# Side-chain swaps in a minibinder against a mycothiol-dependent maleylpyruvate isomerase domain protein

The target was a Mycobacteriaceae protein containing a mycothiol-dependent maleylpyruvate isomerase metal-binding domain. The site centered on a β-strand near its C-terminus, flanked by helices and loops. All structures, and every verdict on whether binding rose, fell or held, came from computation rather than measurement.

Target sequence: MTITADIAAERAALAASLLAAGASAPTGCGDWTALDLASHLVAEERLGGLTTFIARSLAVRGVAVAGPPTLVDNAIRLERRQGFAALVNRLRLPVPRLLLRPRVAPLALFEYWTHHDELTRATGSAHAVPATLSTVVPLLPHHQRNKLPAAVRVTVATADNTIRCSAGPLSAAEVTVCGSTENLVR

Starting binder, 66 residues: MSEIIREIPLGEKYPGLRAFLAREPGKAVVIVVEFDEAKEPPDDNFAEVVAIGLRELARFEEEERQ

In silico complex, binder last:
Amino acid sequence: MTITADIAAERAALAASLLAAGASAPTGCGDWTALDLASHLVAEERLGGLTTFIARSLAVRGVAVAGPPTLVDNAIRLERRQGFAALVNRLRLPVPRLLLRPRVAPLALFEYWTHHDELTRATGSAHAVPATLSTVVPLLPHHQRNKLPAAVRVTVATADNTIRCSAGPLSAAEVTVCGSTENLVR
Amino acid sequence: MSEIIREIPLGEKYPGLRAFLAREPGKAVVIVVEFDEAKEPPDDNFAEVVAIGLRELARFEEEERQ
Repeated sequence: MTITADIAAERAALAASLLAAGASAPTGCGDWTALDLASHLVAEERLGGLTTFIARSLAVRGVAVAGPPTLVDNAIRLERRQGFAALVNRLRLPVPRLLLRPRVAPLALFEYWTHHDELTRATGSAHAVPATLSTVVPLLPHHQRNKLPAAVRVTVATADNTIRCSAGPLSAAEVTVCGSTENLVR
Repeated sequence: MSEIIREIPLGEKYPGLRAFLAREPGKAVVIVVEFDEAKEPPDDNFAEVVAIGLRELARFEEEERQ
């Protein structure tokens, strides 16, 4: 399976899960209903996608990005006006090509999979693990380190030890996180 | 290759996680956090778990100097 195929499948499965849950259903993504989550996803795709994903990519790599949250919020408000069915149908269309670029694709998979995982946990549904989810693992040390003091080195390792990635100063105290790919991403 | 020195007590607040002090040959002691695949993972509390681990590491290093 390619990451392109996994992104398309995850986005389609997320759309189906949203439809099954119904617009008012809680999603486990904070206080968002399924309507809110659908609006968020479509707004990110429409708002240039790449700009939003680039900002998150930089934040995951430890670069502070002062983006105004109100632009995202306003875009979400505009997308809500289309209605839940229209938003879900938008998510069934082909994945925007910009999200499939090699440098962006792991972030796109991360976004769709983690929100879908939160939703399926909130609804008690099973959630499949894409074959290429492991491409997200190298992003995780930077992502987790953003939450920690600068004097910590974070290493993330899959349980079968096939992937091991680190971020942070070599001289710092080291924290290693081990688990299945899906738990590491969670 | 890592040898577990001791388990760091996380209590009931972090039911899906276990943490340890471990040592790889030729390296300093590290904090290892593992998911308990049999339990639902906790909410995102990574920073709190790391803080607990850093305190236990400091305690262990103090013990080693004696």

In the starting model, the binder's third strand paired with the target's strand from Glu174 to Cys178. The following binder loop reached the target's Ser180 and Asn183, and the binder's helix lay against the region around target Leu148.

## Val33 to Leu and Ala47 to Val

Binder Val33 made backbone hydrogen bonds to target Thr176 and Cys178, while Ala47, in the helix, grazed target Lys147 and Leu148. With both swaps, the binder was predicted to bind much as before. Leu33 kept the pairing and added packing on target Val175 and Val177, and Val47 rested against Lys147 and Leu148. The extra contact brought no evident gain, and the starting design was retained.

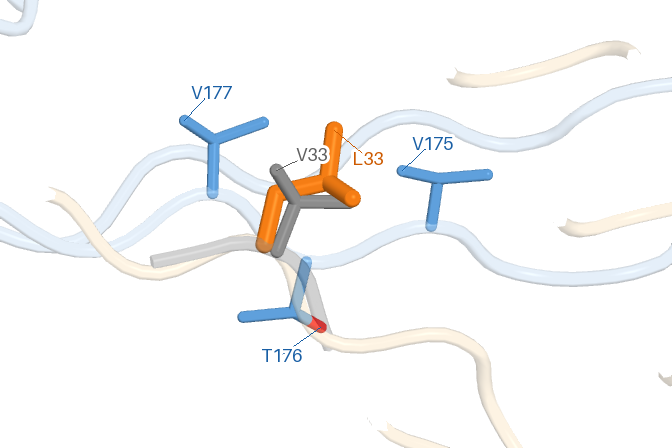
Val33 to Leu beside target Val175, Thr176 and Val177, with the old side chain gray, the new one orange and target residues blue. Dashes in these pictures mark polar contacts in a single prediction; only those that persist from model to model count as bonds in the text.

## Val30 to Asn and Phe35 to Leu

On the binder's strand, Val30 touched target Glu174, and Phe35 lay against target Gly179, Asn183 and Leu184 while its backbone bonded to Cys178. Predicted affinity was maintained. Asn30 still met Glu174, and Leu35 kept the backbone bond and packed on Val177, Asn183 and Leu184, suggesting that leucine could stand in for the ring. Neither swap was kept.

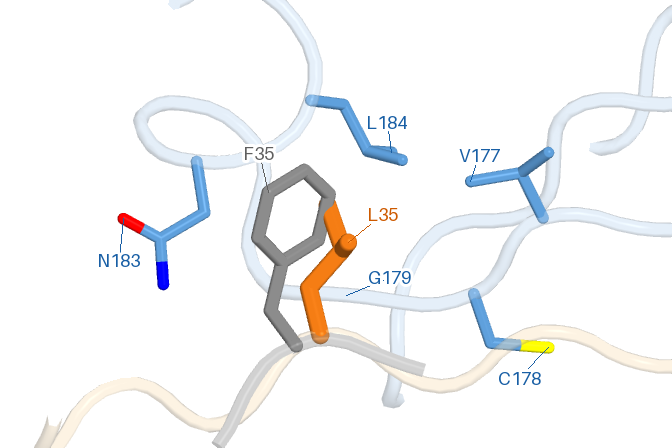
Phe35 to Leu near target Val177, Gly179, Asn183 and Leu184.

## Glu24 to Ser and Glu37 to Val

In the binder's loops, Glu24 formed a salt bridge with target Arg164, and Glu37 hydrogen-bonded to target Ser180 and Asn183. This candidate underperformed the starting design in the prediction and was dropped. It could not be placed reliably on the target. Valine has no side-chain hydrogen bonding and serine no charge, so either loss may have contributed.

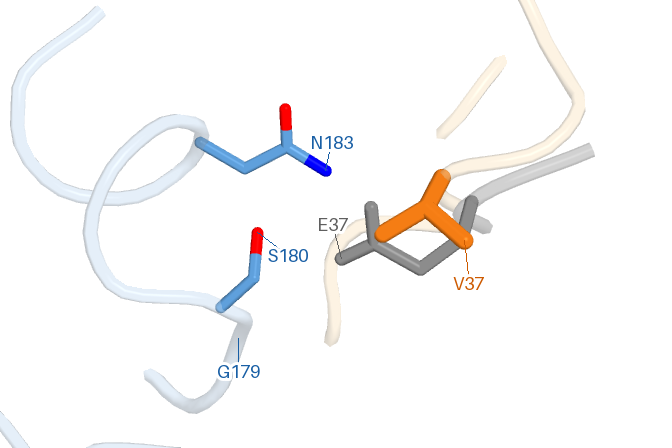
Glu37 to Val near target Gly179, Ser180 and Asn183.

## Ala28 to Pro, Val29 to Pro and Phe35 to Tyr

Binder Ala28 and Val29, in the loop before the strand, had no lasting target contact, whereas Phe35 lay on target Gly179, Asn183 and Leu184. Against the target, this form was predicted to perform better, and it became the best design so far. Tyr35 kept the ring's contacts and added Val177. The prolines stayed clear of the target but may have stiffened the loop, so the gain could not be assigned to one swap.

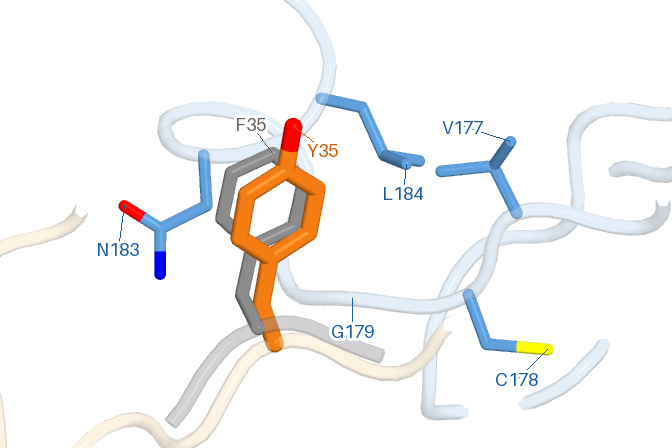
Phe35 to Tyr beside target Val177, Gly179, Asn183 and Leu184.

## Asp43 to Tyr, Phe46 to Asn and Ala47 to Tyr

Binder loop residue Asp43 formed a salt bridge with target Arg121. In the helix, Phe46 packed on target Gln144, Leu148, Val154, Val175 and Val177, and Ala47 brushed Lys147 and Leu148. Modeling suggested that the candidate retained its affinity, and it was not adopted. Asn46 touched only Gln144. However, Tyr43 hydrogen-bonded to target Asp117, Glu118 and Arg121 and reached Arg186, while Tyr47 lay on Lys147 and Leu148. These additions may have offset the lost hydrophobic packing.

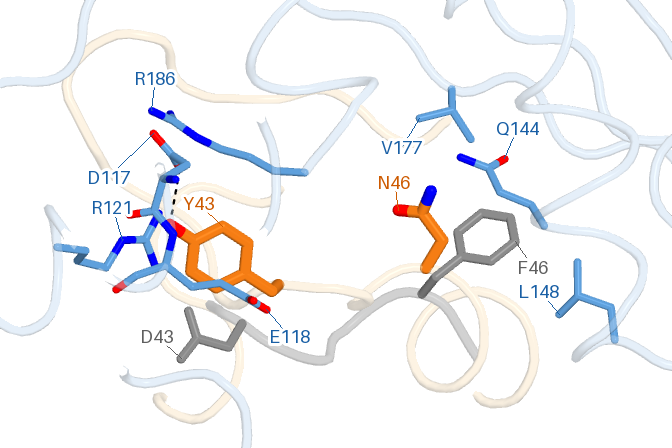
Asp43 to Tyr and Phe46 to Asn, with target Asp117, Glu118, Arg121, Gln144, Leu148, Val177 and Arg186.

## Tyr35 to Val

Binder Tyr35 covered target Val177, Gly179, Asn183 and Leu184. With valine there, the binder was expected to bind far less avidly, and tyrosine stayed. Val35 preserved the backbone bond to Cys178 but packed only on Asn183, and binder Glu37 lost its hold on target Ser180. The short, β-branched side chain probably could neither span the patch nor support the neighboring loop.

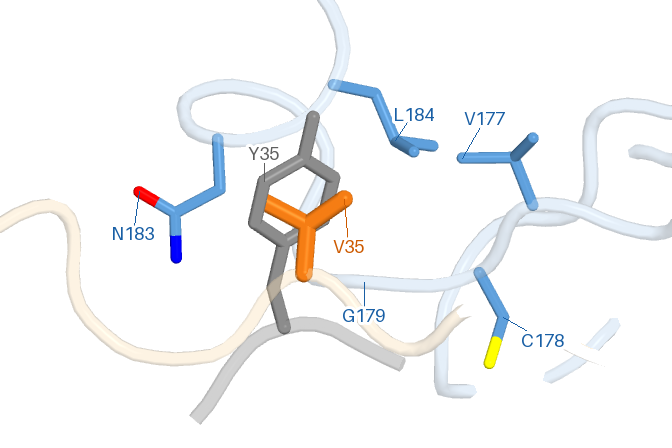
Tyr35 to Val near target Val177, Gly179, Asn183 and Leu184.

## Glu34 to Arg

Glu34, on the binder's strand, made only glancing contact with target Cys178. Computed affinity improved with this swap, which entered the best design so far. Arg34 was just as marginal at the interface, so the contacts did not explain the gain.

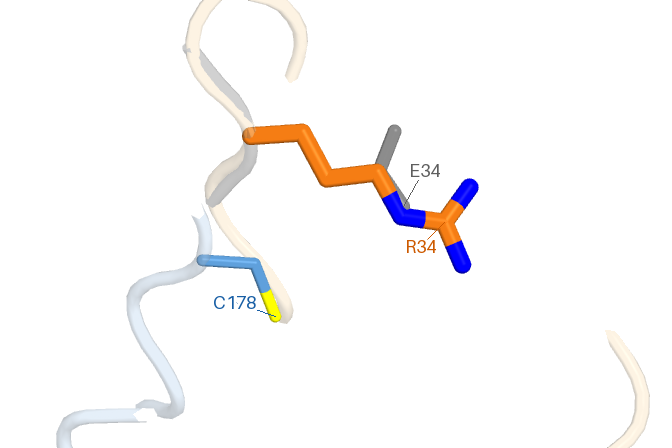
Glu34 to Arg beside target Cys178.

## Ile31 to Val and Pro41 to Tyr

Binder Ile31 paired through its backbone with target Glu174 and Thr176 and packed on Val175, while loop residue Pro41 rested on target Asn183. The candidate was predicted to underperform the best design so far and was set aside. Val31 kept the same partners, but Tyr41 found no steady contact, and binder Tyr35 lost its packing on target Gly179, Asn183 and Leu184. Removing the proline may have loosened the loop, although the valine could also have contributed.

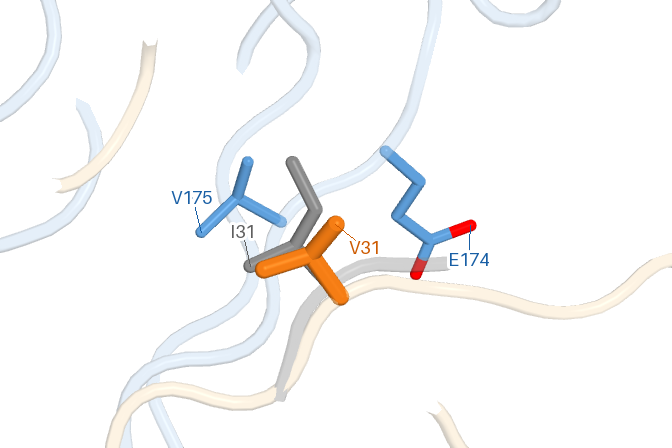
Ile31 to Val beside target Glu174 and Val175.

## Glu37 to Ser and Leu54 to Ser

Binder Glu37 hydrogen-bonded to target Ser180 and Asn183, and Leu54, in the helix, packed on target Val152. The double-serine form performed far worse in the modeling and was discarded. No dependable binding pose emerged. Serine probably lacked both the reach of glutamate and the hydrophobic bulk of leucine.

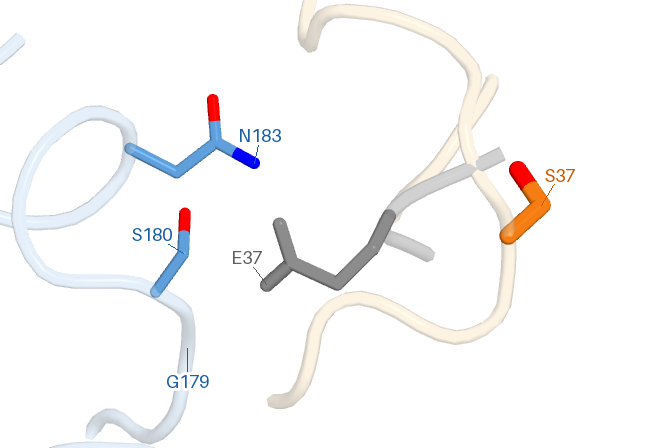
Glu37 to Ser near target Gly179, Ser180 and Asn183, with the variant overlaid on the earlier design's pose.

## Tyr35 to Phe and Glu37 to Asn

Besides its packing, binder Tyr35 now hydrogen-bonded to the backbone of target Asn183, close to where Glu37 held Ser180 and Asn183. Modeling indicated a large loss of affinity upon these swaps, and neither was kept. The binder's placement became uncertain. Phenylalanine had been workable in the starting design, which cast suspicion on the shorter, uncharged Asn37, though the missing tyrosine hydroxyl may also have mattered.

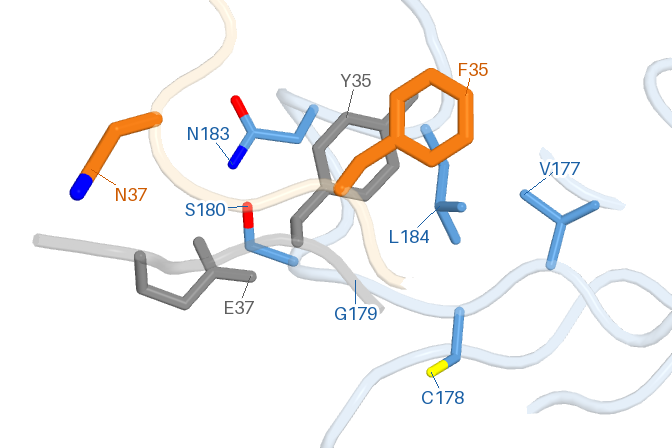
Tyr35 to Phe and Glu37 to Asn near target Val177, Gly179, Ser180, Asn183 and Leu184.

## Ile31 to Asn, Tyr35 to Ile and Phe46 to Asn

Binder Ile31 lay on target Val175, Tyr35 on the patch around Asn183, and Phe46 on Gln144, Leu148, Val154 and Val177. With these swaps, the binder was predicted to bind much less avidly, and they were rejected. Asn31 kept its partners, but Asn46 made only a hydrogen bond to Gln144. Ile35 lost Gly179 and the bond to Asn183, and binder Glu37 released Ser180, as it had with Val35. β-Branching at position 35 may unsettle that loop, and here no added tyrosines compensated for Asn46.

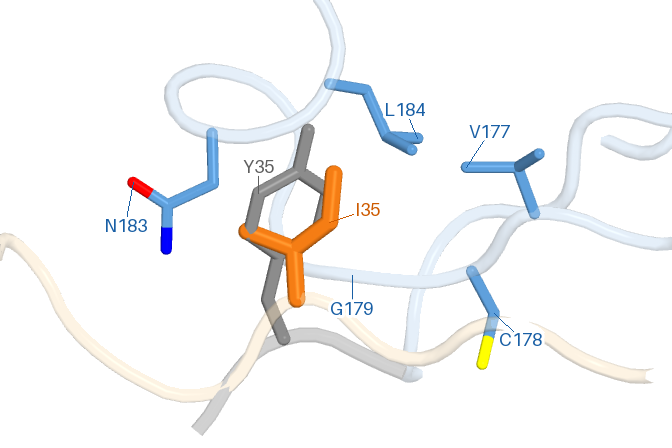
Tyr35 to Ile beside target Val177, Gly179, Asn183 and Leu184.

## Ile31 to Val and Asp44 to Glu

Binder Ile31 packed on target Val175, and loop residue Asp44 formed a salt bridge with target Lys147. Predicted affinity worsened, so the best design so far stood. Val31 retained its contacts, but Glu44 engaged nothing consistently. Binder Phe46 lost target Val154, and Leu54 lost Val152, hinting at a less well seated helix. Both candidates carrying Val31 had fared worse, but neither tested it alone.

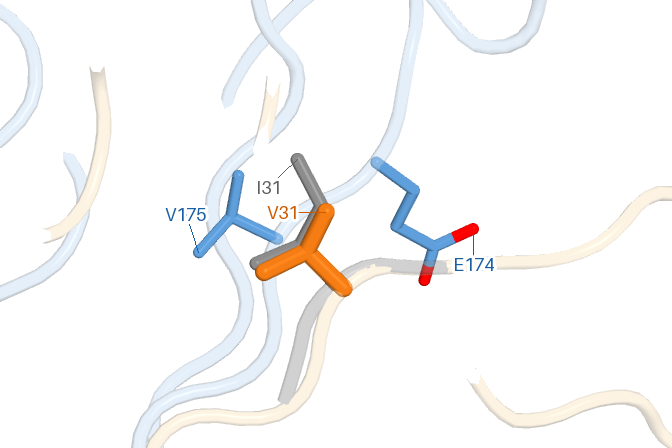
Ile31 to Val next to target Glu174 and Val175.

## Val50 to Glu

Val50, in the binder's helix, sat against target Leu148 and Val175. The binder with glutamate there was computed to fall far short of the best design so far, and valine remained. Glu50 met the same hydrophobic residues, while binder Phe46 lost Leu148 and Val154. Burying a carboxylate among nonpolar side chains was probably costly and disturbed the adjacent packing.

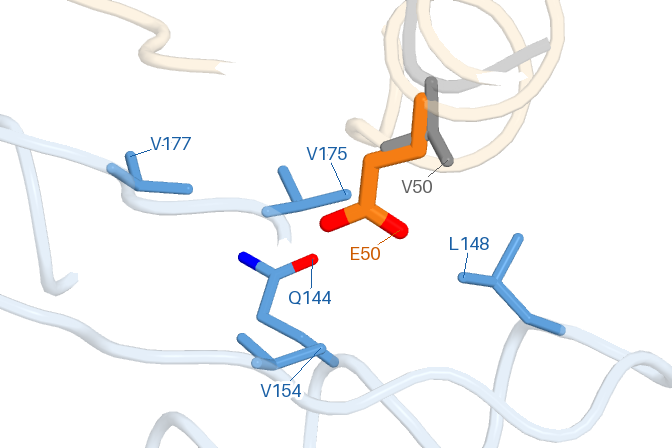
Val50 to Glu among target Gln144, Leu148, Val154, Val175 and Val177.

## Val33 to Ile and Asp44 to Pro

Binder Val33 paired with target Thr176 and Cys178, and Asp44 bridged to target Lys147. Against the target, this form was predicted to perform better, and it became the best design so far. Ile33 kept the pairing and added packing on Val175. Pro44 had no steady contact, and binder Phe46 lost Val154. The salt bridge thus appeared dispensable. Isoleucine's strand preference or a stiffer loop might have helped, since added packing with Leu33 had brought no evident gain.

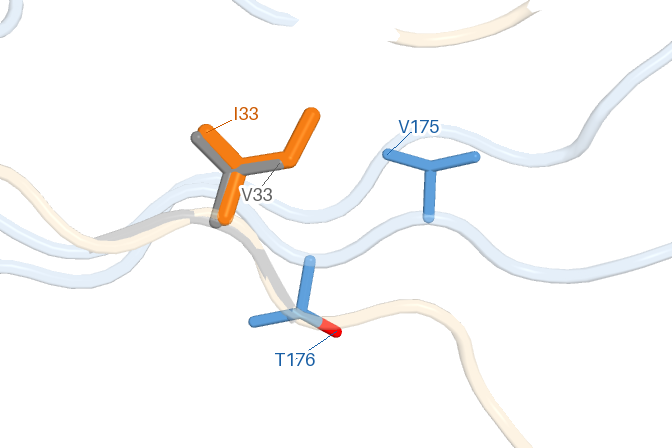
Val33 to Ile beside target Val175 and Thr176.

## Tyr35 to Pro and Leu54 to Ile

Binder Tyr35 bonded through its backbone to target Cys178 and covered the patch around Asn183, while Leu54 touched target Val152. Modeling suggested a severe loss of affinity, and the candidate was abandoned. It yielded no trustworthy pose. Proline lacks a backbone amide hydrogen and fits strand pairing poorly, making it the likelier cause, although Ile54 was not tested separately.

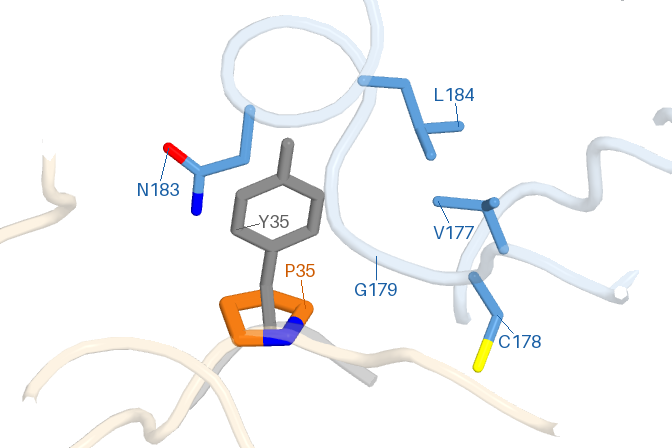
Tyr35 to Pro near target Val177, Cys178, Gly179, Asn183 and Leu184.

## Ala47 to Ser and Glu56 to Leu

In the binder's helix, Ala47 skimmed target Lys147, Leu148 and Pro149, and Glu56 had no persistent contact. With both swaps, the binder was expected to bind more avidly, giving a new best design so far. Ser47 hydrogen-bonded to target Gln144, while Leu56 stayed off the target. The pose shifted: binder Pro28 met target Ala172 and Ala173, and Pro29 met Ala173, while Ile31 and Ile33 left Val175 and Tyr35 left Leu184. The gain may have reflected this reseating as much as the new hydrogen bond.

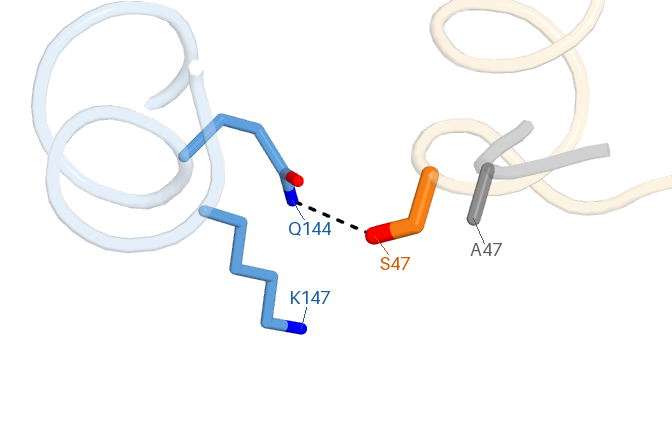
Ala47 to Ser near target Gln144 and Lys147, with the old binder overlaid on the new pose.

## Glu37 to Ser

Binder Glu37 lay against target Gly179 and Ser180 and hydrogen-bonded to Ser180 and Asn183. Computed affinity worsened with serine, and glutamate was retained. Ser37 made no lasting contact, and binder Tyr35 lost its bond to the Asn183 backbone. This isolated swap suggested that the long, acidic side chain anchored the loop and helped position the tyrosine.

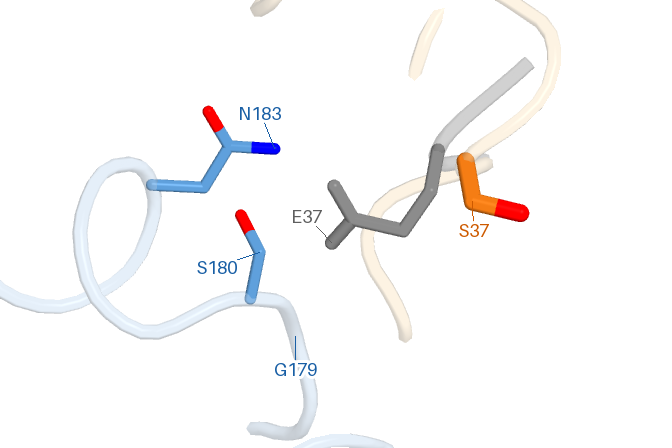
Glu37 to Ser beside target Gly179, Ser180 and Asn183.

## Asp43 to Asn

Binder Asp43 by now only grazed target Arg121. The binder with asparagine matched the best design so far in the prediction, and the swap was not adopted. Asn43 was equally peripheral, so the charge probably contributed little in this pose.

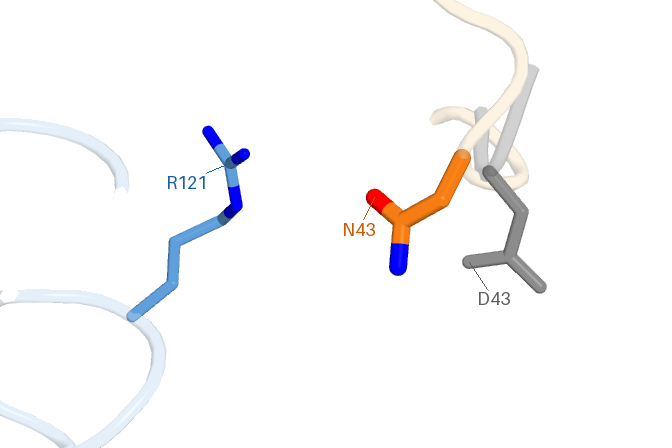
Asp43 to Asn beside target Arg121.

## The best design and what the target favors

The overall best design carried Ala28 to Pro, Val29 to Pro, Val33 to Ile, Glu34 to Arg, Phe35 to Tyr, Asp44 to Pro, Ala47 to Ser and Glu56 to Leu. It was predicted to bind far better than the starting design, with a confidently modeled interface.

Final sequence: MSEIIREIPLGEKYPGLRAFLAREPGKPPVIVIRYDEAKEPPDPNFSEVVAIGLRLLARFEEEERQ

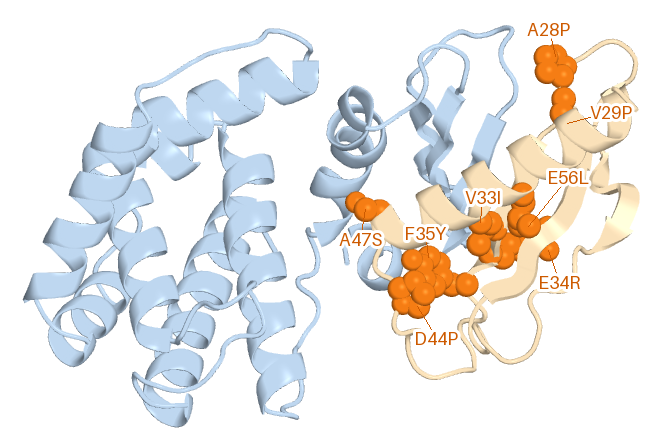
The whole final complex, with the target pale blue, the binder pale orange and side chains that differ from the start as orange spheres.

The predictions favored a binder that paired its backbone, at positions 29, 31, 33 and 35, with the target's strand from Glu174 to Cys178. At the end of this pairing, they favored a large side chain at binder position 35, with tyrosine in the best designs, and glutamate at 37 to hold target Ser180 and Asn183.

Along the binder's helix, they favored a mostly hydrophobic face. In the final pose, binder Phe46 packed on target Leu140, Gln144, Val156, Val177 and Leu184, Val49 on Val177, Leu54 on Pro149, Val152 and Val175, and Leu57 on Ala173. Binder Ser47 added a hydrogen bond to Gln144. Prolines at 28, 29 and 44 accompanied gains, though never in isolation, and Arg34 helped for no visible reason. The salt bridges from binder positions 43 and 44 appeared expendable.

The predictions argued against β-branched residues or proline at binder position 35, shorter side chains at 37 and a buried acid at 50. More tentatively, they disfavored shrinking Ile31, replacing Pro41 or Leu54, and giving up Phe46 without compensating contacts.